The target is the cohesin loading complex subunit SCC4 homolog from Ciona intestinalis.

Target sequence: MLRSLSLSDDSERYWKEKKYDMALDLFLDMLRNSANDADALLVNGLKAAHCLYALGRSKEGDAQLQLALSGATDYARFRNCRMVAQNVLQVTKKYFETSQSVRGVLIMQYCVRLYTVLPRKEAAVEGLYKCTEVVRKGYKYQYNRHDHVLSLFDKMTSILQQREYLDSAPVLAGAALHGIAYICDDLH

Starting nanobody, numbered sequentially along the chain: DVQLVESGGGLVQAGGSLRVSCAASGRTFLIDTMGWFRQAPGKEREFVAAINWLLGTTYYADSVKGRFTISRDSAKNTVYLQMNSLKPEDTAVYYCAASNNFLVGRLANPASVDYWGQGTQVTVSS

In silico complex, binder last:
């Protein structure tokens, strides 16, 4: 058997296999060793919080979520903001899939902001399109706070209609806006 | 850019109620939280209340908890502060504040405020 070469590989595998107690231990260890790595602190912090929620330890989950997000608005500290946004989106998807939808919307609000601070607007449009898809899939898991979803889509629509975004990737922006309109009609 | 315009201030008797409003315009997609600060003459500006625009979650200063209610009308890009059981100590200029930080508790730090209104005077007489 090949030994894992990193805590990141093992923690991700346990997390995907729903071995949340084992994944949590590794995420917490990685957080302890990542004091100067803003990218890792955010992403692993969100995953650790998810594990705590999945284990029924919601009060600890809320504390960990607040800690992970507390330093997350100093975007200059990220080494790769686009990759951070992509990873945050993947974590948000997991929150929706495991009935943590209110917290999922909070993290999605942050994820949308991450995409809007990217310097390349076409990359932001691509990211917002992917955000639309994650919300659409989460809706199918009977997320009953339709008002939160509608408000999130109103914000994303407002962004995608700005000339700097729409003009940077008009076909993709149009696809995202069309998908939003379709989901909004389905919700009423 | 974002513009914040307060309205609804005035003179009210102690024990009375008043509602102030703040309308946001411009690039409002930059706003994730909105809230209120106040400044009495000769004092520092202090936090009153904040609301997350998407989730509607709220955060209040201890001095107003139970008496003041913050709410939003997303269709009008407007936030409201309903002030009940007013005291003379509530007399201040009330400033609308907004931030692109989504954490409502963070708005309590004035350094976290990205946009300020011009303020509206609230005077509570004895």
């Amino acid at each position: 058997m090949l030994r894992s070469l990193s805590l990141s590989d093992d923690s991700e595998r346990y997390w995907k296999e729903k071995k949340y107690d084992m994944a949590l231990d590794l995420f917490l260890d990685m957080l302890r060793n990542s004091a100067n790595d803003a990218d890792a602190l955010l992403v692993n912090g969100l995953k650790a919080a998810h594990c705590l929620y999945a284990l029924g330890r919601s009060k600890e989950g809320d504390a960990q979520l607040q800690l992970a997000l507390s330093g997350a608005t100093d975007y200059a500290r990220f080494r790769n903001c686009r990759m951070v946004a992509q990873n945050v989106l993947q974590v948000t998807k997991k929150y929706f899939e495991t009935s943590q939808s209110v917290r999922g919307v909070l993290i999605m609000q942050y994820c949308v902001r991450l995409y809007t601070v990217l310097p390349r607007k076409e990359a932001a449009v691509e990211g917002l399109y992917k955000c639309t898809e994650v919300v659409r899939k989460g809706y199918k898991y009977q997320y009953n706070r339709h008002d939160h979803v509608l408000s999130l889509f109103d914000k994303m629509t407002s962004i995608l209609q700005q000339r700097e975004y729409l003009d940077s990737a008009p076909v993709l922006a149009g696809a995202a806006l069309h998908g939003i309109a379709y989901i909004c009609d389905d919700l009423h | 850019d974002v513009q914040l315009v307060e309205s609804g201030g005035g003179l009210v008797q102690a024990g009375g109620s008043l509602r102030v409003s703040c309308a946001a315009s411009g690039r409002t997609f930059l706003i994730d939280t909105m809230g209120w600060f106040r400044q009495a003459p000769g004092k520092e500006r202090e936090f009153v209340a904040a609301i997350n625009w998407l989730l509607g979650t709220t955060y209040y200063a201890d001095s107003v908890k139970g008496r003041f209610t913050i709410s939003r009308d997303s269709a009008k890009n407007t936030v409201y502060l309903q002030m009940n059981s007013l005291k003379p100590e509530d007399t201040a200029v009330y400033y609308c504040a907004a931030s692109n930080n989504f954490l409502v508790g963070r708005l309590a730090n004035p350094a976290s405020v990205d946009y300020w209104g011009q303020g509206t005077q609230v005077t509570v007489s004895s």

All structures and binding effects described here come from computation, and none has been measured in the laboratory.

The first design carries p.Phe29Tyr in the binder's CDR1, and it ranks worse than the start. Phe29 rests against the target's Ile159 and Gln162, while its backbone hydrogen bonds to Arg113 and Lys155. Tyrosine adds only a hydroxyl, yet the complex can no longer be modelled with confidence, so the contacts leave the cause open.

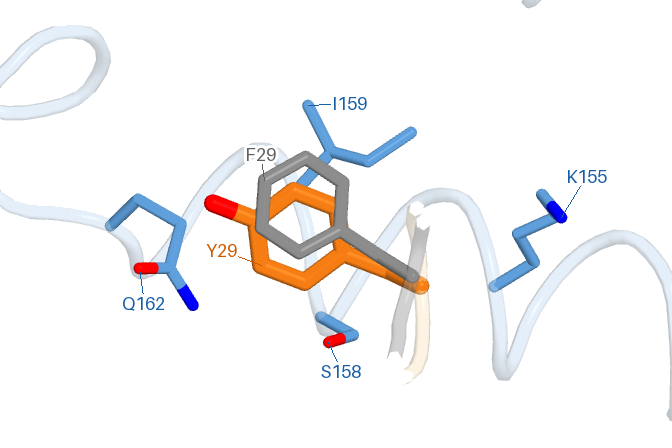
Close-up of p.Phe29Tyr laid onto the starting pose, with the old side chain gray, the new one orange and target Lys155, Ser158, Ile159 and Gln162 blue. Each close-up shows one of several predicted models, with close polar atoms joined by dashes; the text follows the consensus of the predictions, so the two can differ.

With p.Leu55Ser in CDR2, predicted affinity decreases. Leu55 lies against the target's Val105, Leu106 and His148, a largely nonpolar patch. The serine design has no reliable placement, but a small polar side chain would probably leave that patch poorly covered.

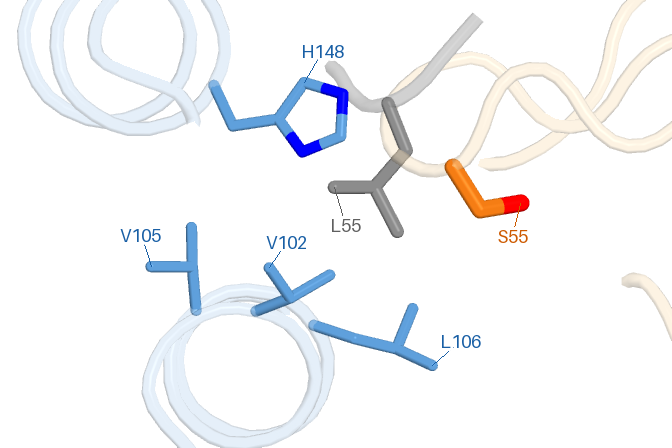
The p.Leu55Ser mutation with target Val102, Val105, Leu106 and His148.

Next door, p.Leu54Phe weakens the modelled interaction. The binder's Leu54 fits against Gln109, Ser151 and Leu152 of the target. Phenylalanine keeps the hydrophobic character, but its binding position is uncertain, and its rigid ring may be too bulky for the space.

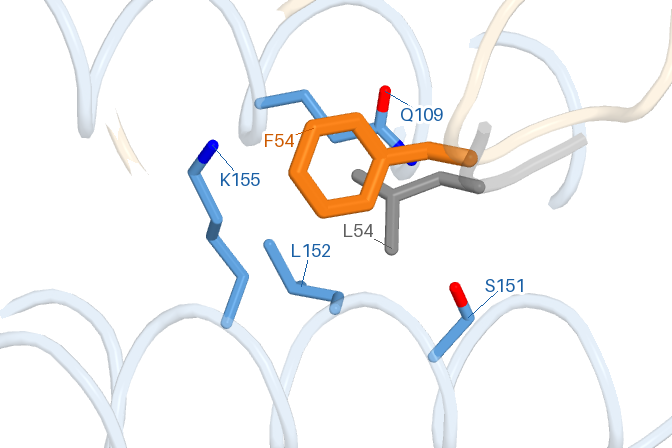
The p.Leu54Phe mutation beside target Gln109, Ser151, Leu152 and Lys155.

Reversing a CDR1 charge with p.Asp32Arg gives a design that ranks worse. Asp32 touches the target's Gln109 and forms salt bridges with its Arg113 and Lys155. No dependable model emerges for arginine, which would be expected to forfeit the salt bridges and face two like charges.

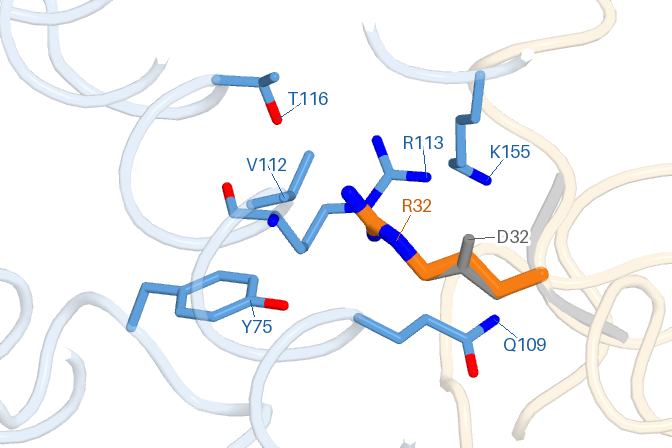
The p.Asp32Arg mutation overlaid on the earlier pose, near target Gln109, Arg113 and Lys155.

In CDR3, p.Phe102Tyr lowers predicted affinity. The binder's Phe102 sits among the target's Leu69, Leu106, Gln109 and Tyr110. The tyrosine design cannot be placed with confidence; perhaps this mostly hydrophobic site has no room or partner for the hydroxyl.

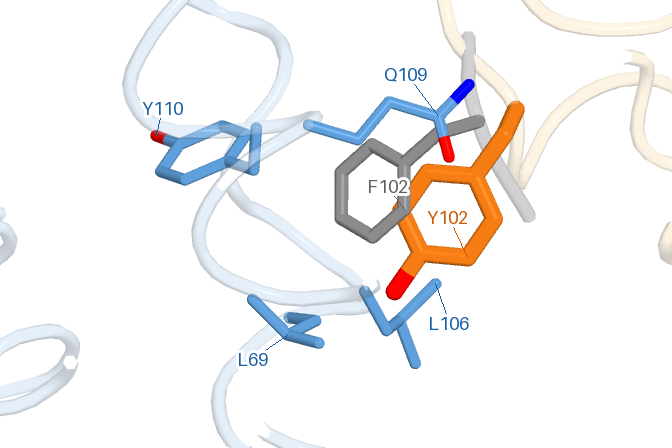
The p.Phe102Tyr mutation superimposed on the earlier pose, among target Leu69, Leu106, Gln109 and Tyr110.

At the same position, p.Phe102Val makes the modelled interaction far stronger. Valine no longer reaches the target's Leu69 but keeps Leu106, Gln109 and Tyr110. Elsewhere, the binder's Asp32 gains a backbone hydrogen bond to target Gln109, and its Leu103 meets target Gln66. A compact side chain may let the neighbouring loops settle more closely, so losing one contact can benefit the whole interface. This becomes the best design so far, and Val102 is carried forward.

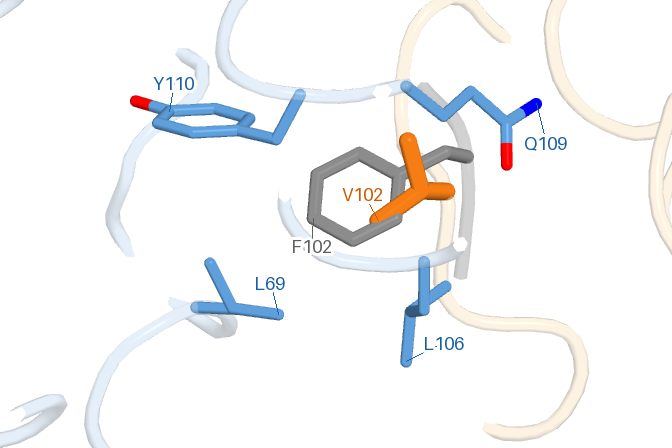
The p.Phe102Val mutation with target Leu69, Leu106, Gln109 and Tyr110.

On this new background, p.Asp32Tyr causes a large decrease in predicted affinity. Asp32 now hydrogen bonds to the target's Gln109 through both backbone and side chain, besides pairing with Arg113 and Lys155. Tyrosine, which yields no trustworthy model, is bulky and neutral and could not reproduce those salt bridges.

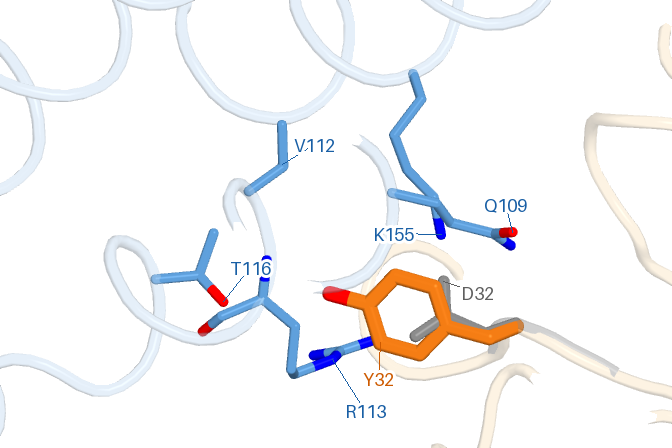
The p.Asp32Tyr mutation laid onto the earlier pose, near target Gln109, Arg113 and Lys155.

The design with p.Leu54Tyr ranks worse than the best design so far. Leu54 here touches the target's Gln109, Ser151, Leu152 and Lys155. Tyrosine keeps Ser151 and Lys155 and adds a backbone hydrogen bond to Ser151, but leaves Gln109 and Leu152. The binder's Phe29 and Ile31 also lose their backbone hydrogen bonds to Lys155, suggesting that a ring here disturbs how CDR1 meets the target.

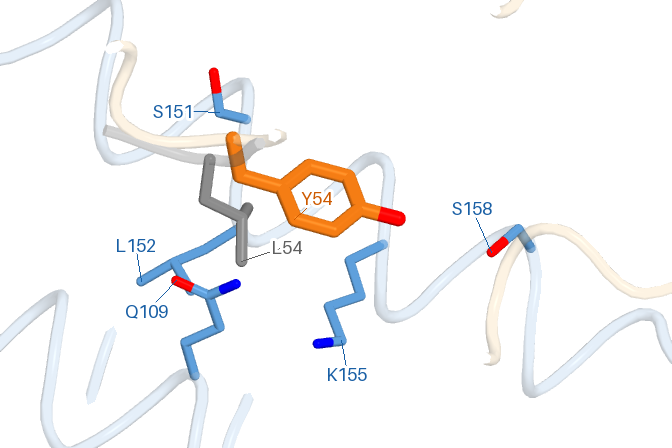
The p.Leu54Tyr mutation among target Gln109, Ser151, Leu152, Lys155 and Ser158.

With p.Asp32Gln, the modelled interaction gets much weaker, and the binder's placement becomes uncertain. Glutamine could in principle still hydrogen bond to the target's Gln109, but it is longer than aspartate and has no charge to offer Arg113 or Lys155. All three replacements for Asp32 remove the negative charge, which points to its importance, although all three also add size.

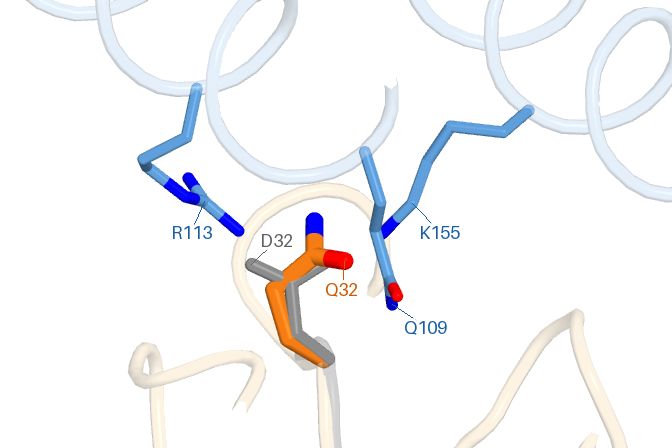
The p.Asp32Gln mutation overlaid on the earlier pose, with target Gln109, Arg113 and Lys155.

Predicted affinity increases with p.Leu54Val. The shorter side chain gives up leucine's contact with the target's Lys155 while retaining Gln109, Ser151 and Leu152. No new contact explains the gain, but together with the two aromatic substitutions it suggests a tight site that prefers a small hydrophobic residue. Val54 joins Val102 in the best design so far.

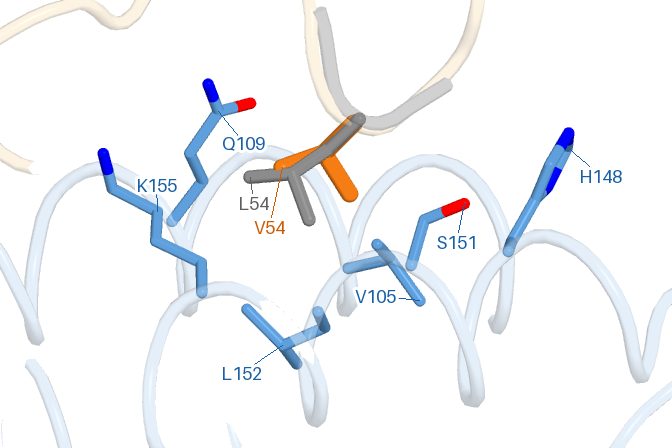
The p.Leu54Val mutation beside target Gln109, Ser151, Leu152 and Lys155.

Back in CDR1, p.Phe29Trp leaves predicted affinity about the same. Tryptophan keeps phenylalanine's contacts with the target's Ile159 and Gln162 and the backbone hydrogen bond to Lys155, gains a backbone hydrogen bond to Arg113, and loses Tyr165. The binder's Asn101 and Leu103 pick up target Thr73 and Ser70, respectively, while its Arg27 loses a salt bridge to target Glu164. These changes appear to cancel, and Phe29 stays. Since the larger ring is tolerated, size alone seems unlikely to explain the tyrosine result, though that was on a different background.

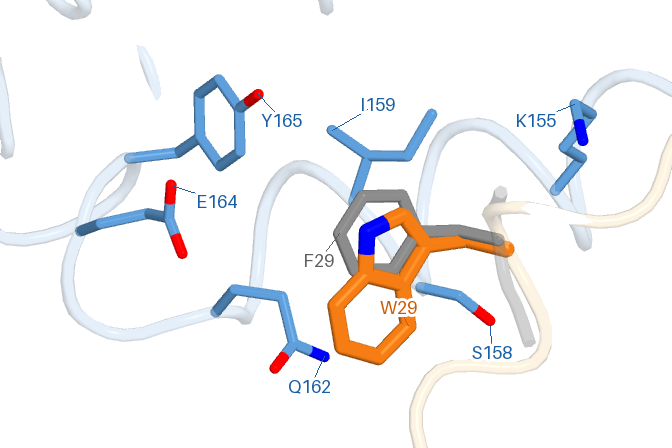
The p.Phe29Trp mutation with target Lys155, Ile159, Gln162, Glu164 and Tyr165.

The p.Val102Met design ranks worse. Methionine retains valine's contacts with the target's Leu106, Gln109 and Tyr110 and reaches Leu69 again, as phenylalanine did. Touching more of the target evidently need not help: the site seems to prefer compact valine to either a long, flexible chain or a ring.

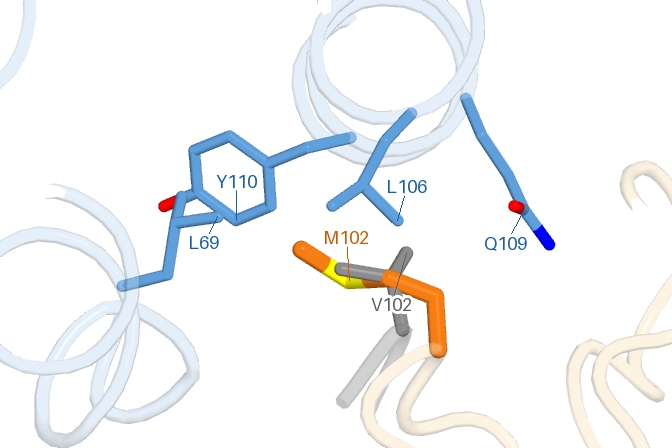
The p.Val102Met mutation among target Leu69, Leu106, Gln109 and Tyr110.

One residue along, p.Leu103Ser weakens the modelled interaction. The binder's Leu103 leans on the target's Gln66 and Leu69, whereas serine only grazes Tyr110. Lost hydrophobic contact is the likely cost, so shrinking a side chain is no general recipe for this loop.

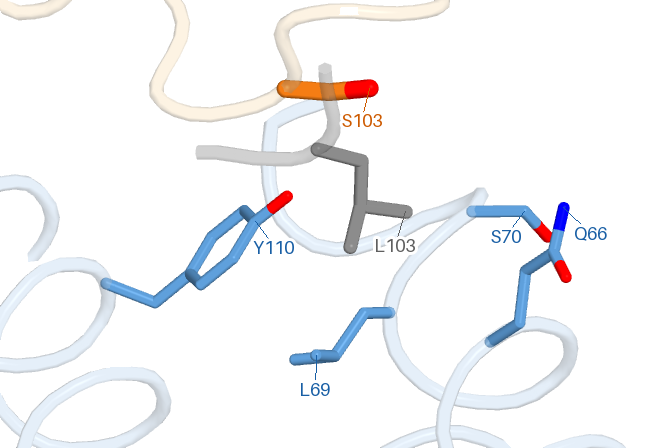
The p.Leu103Ser mutation near target Gln66, Leu69, Ser70 and Tyr110.

In CDR2, p.Asn52Arg sharply decreases predicted affinity. The binder's Asn52 hydrogen bonds to the target's Gln109, which Asp32, Val54 and Val102 of the binder also contact. The arginine design has no reliable bound arrangement, plausibly because a long, charged side chain cannot fit into this crowded spot.

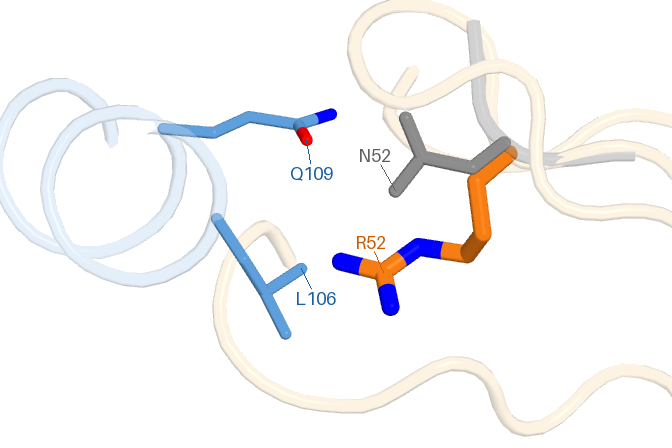
The p.Asn52Arg mutation superimposed on the earlier pose, beside target Leu106 and Gln109.

The oppositely charged p.Asn52Glu ranks far worse too. Glutamate keeps the hydrogen bond to the target's Gln109, and the binder's Asn101 gains contact with target Thr73. However, binder Asp32 loses its backbone and side-chain hydrogen bonds to Gln109, and Phe29 loses its backbone bond to target Lys155. Since both charges fare poorly, the position probably needs a short, neutral side chain that leaves the surrounding network undisturbed.

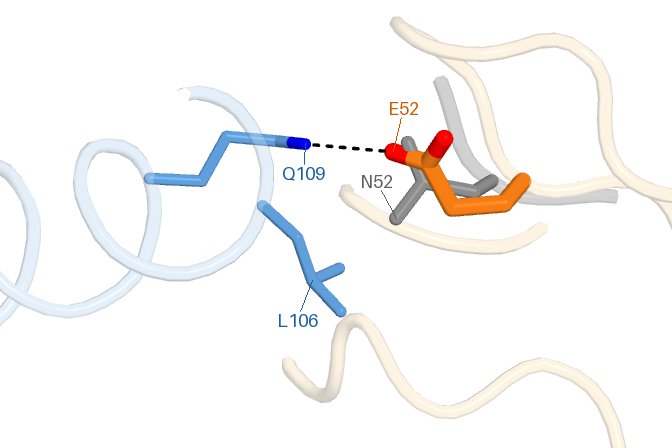
The p.Asn52Glu mutation with target Leu106 and Gln109.

The best design overall combines p.Leu54Val and p.Phe102Val. It ranks far better than the start, and its predicted interface is moderately confident.

Final sequence: DVQLVESGGGLVQAGGSLRVSCAASGRTFLIDTMGWFRQAPGKEREFVAAINWVLGTTYYADSVKGRFTISRDSAKNTVYLQMNSLKPEDTAVYYCAASNNVLVGRLANPASVDYWGQGTQVTVSS

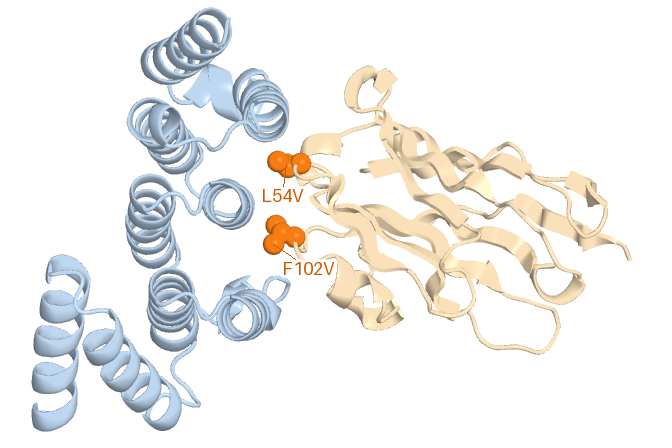
The whole final complex, with the target pale blue, the binder pale orange and the side chains that differ from the start as orange spheres.

For this target, the predictions favor a binder that fits closely around its Gln109 and Lys155. Binder position 32 wants aspartate, which in the final model hydrogen bonds to Gln109 and forms a salt bridge with Lys155, while position 52 wants a short, neutral hydrogen-bonding partner for Gln109, such as asparagine. Valine does best at position 54, against target Ser151 and Leu152, and at position 102, against target Leu106 and Tyr110. Leucine is preferred to serine at position 55, covering target Val105, Leu106 and His148, and at position 103, covering target Gln66 and Leu69. At position 29, phenylalanine or tryptophan can rest on target Ile159 and Gln162.

The predictions argue against rings at binder positions 54 and 102, methionine at 102, tyrosine at 29, serine at 55 or 103, long charged residues at 52 and loss of the acid at 32. They also disfavor mutations that keep or add a local contact at the expense of CDR1's hydrogen bonds to the target's Gln109 and Lys155.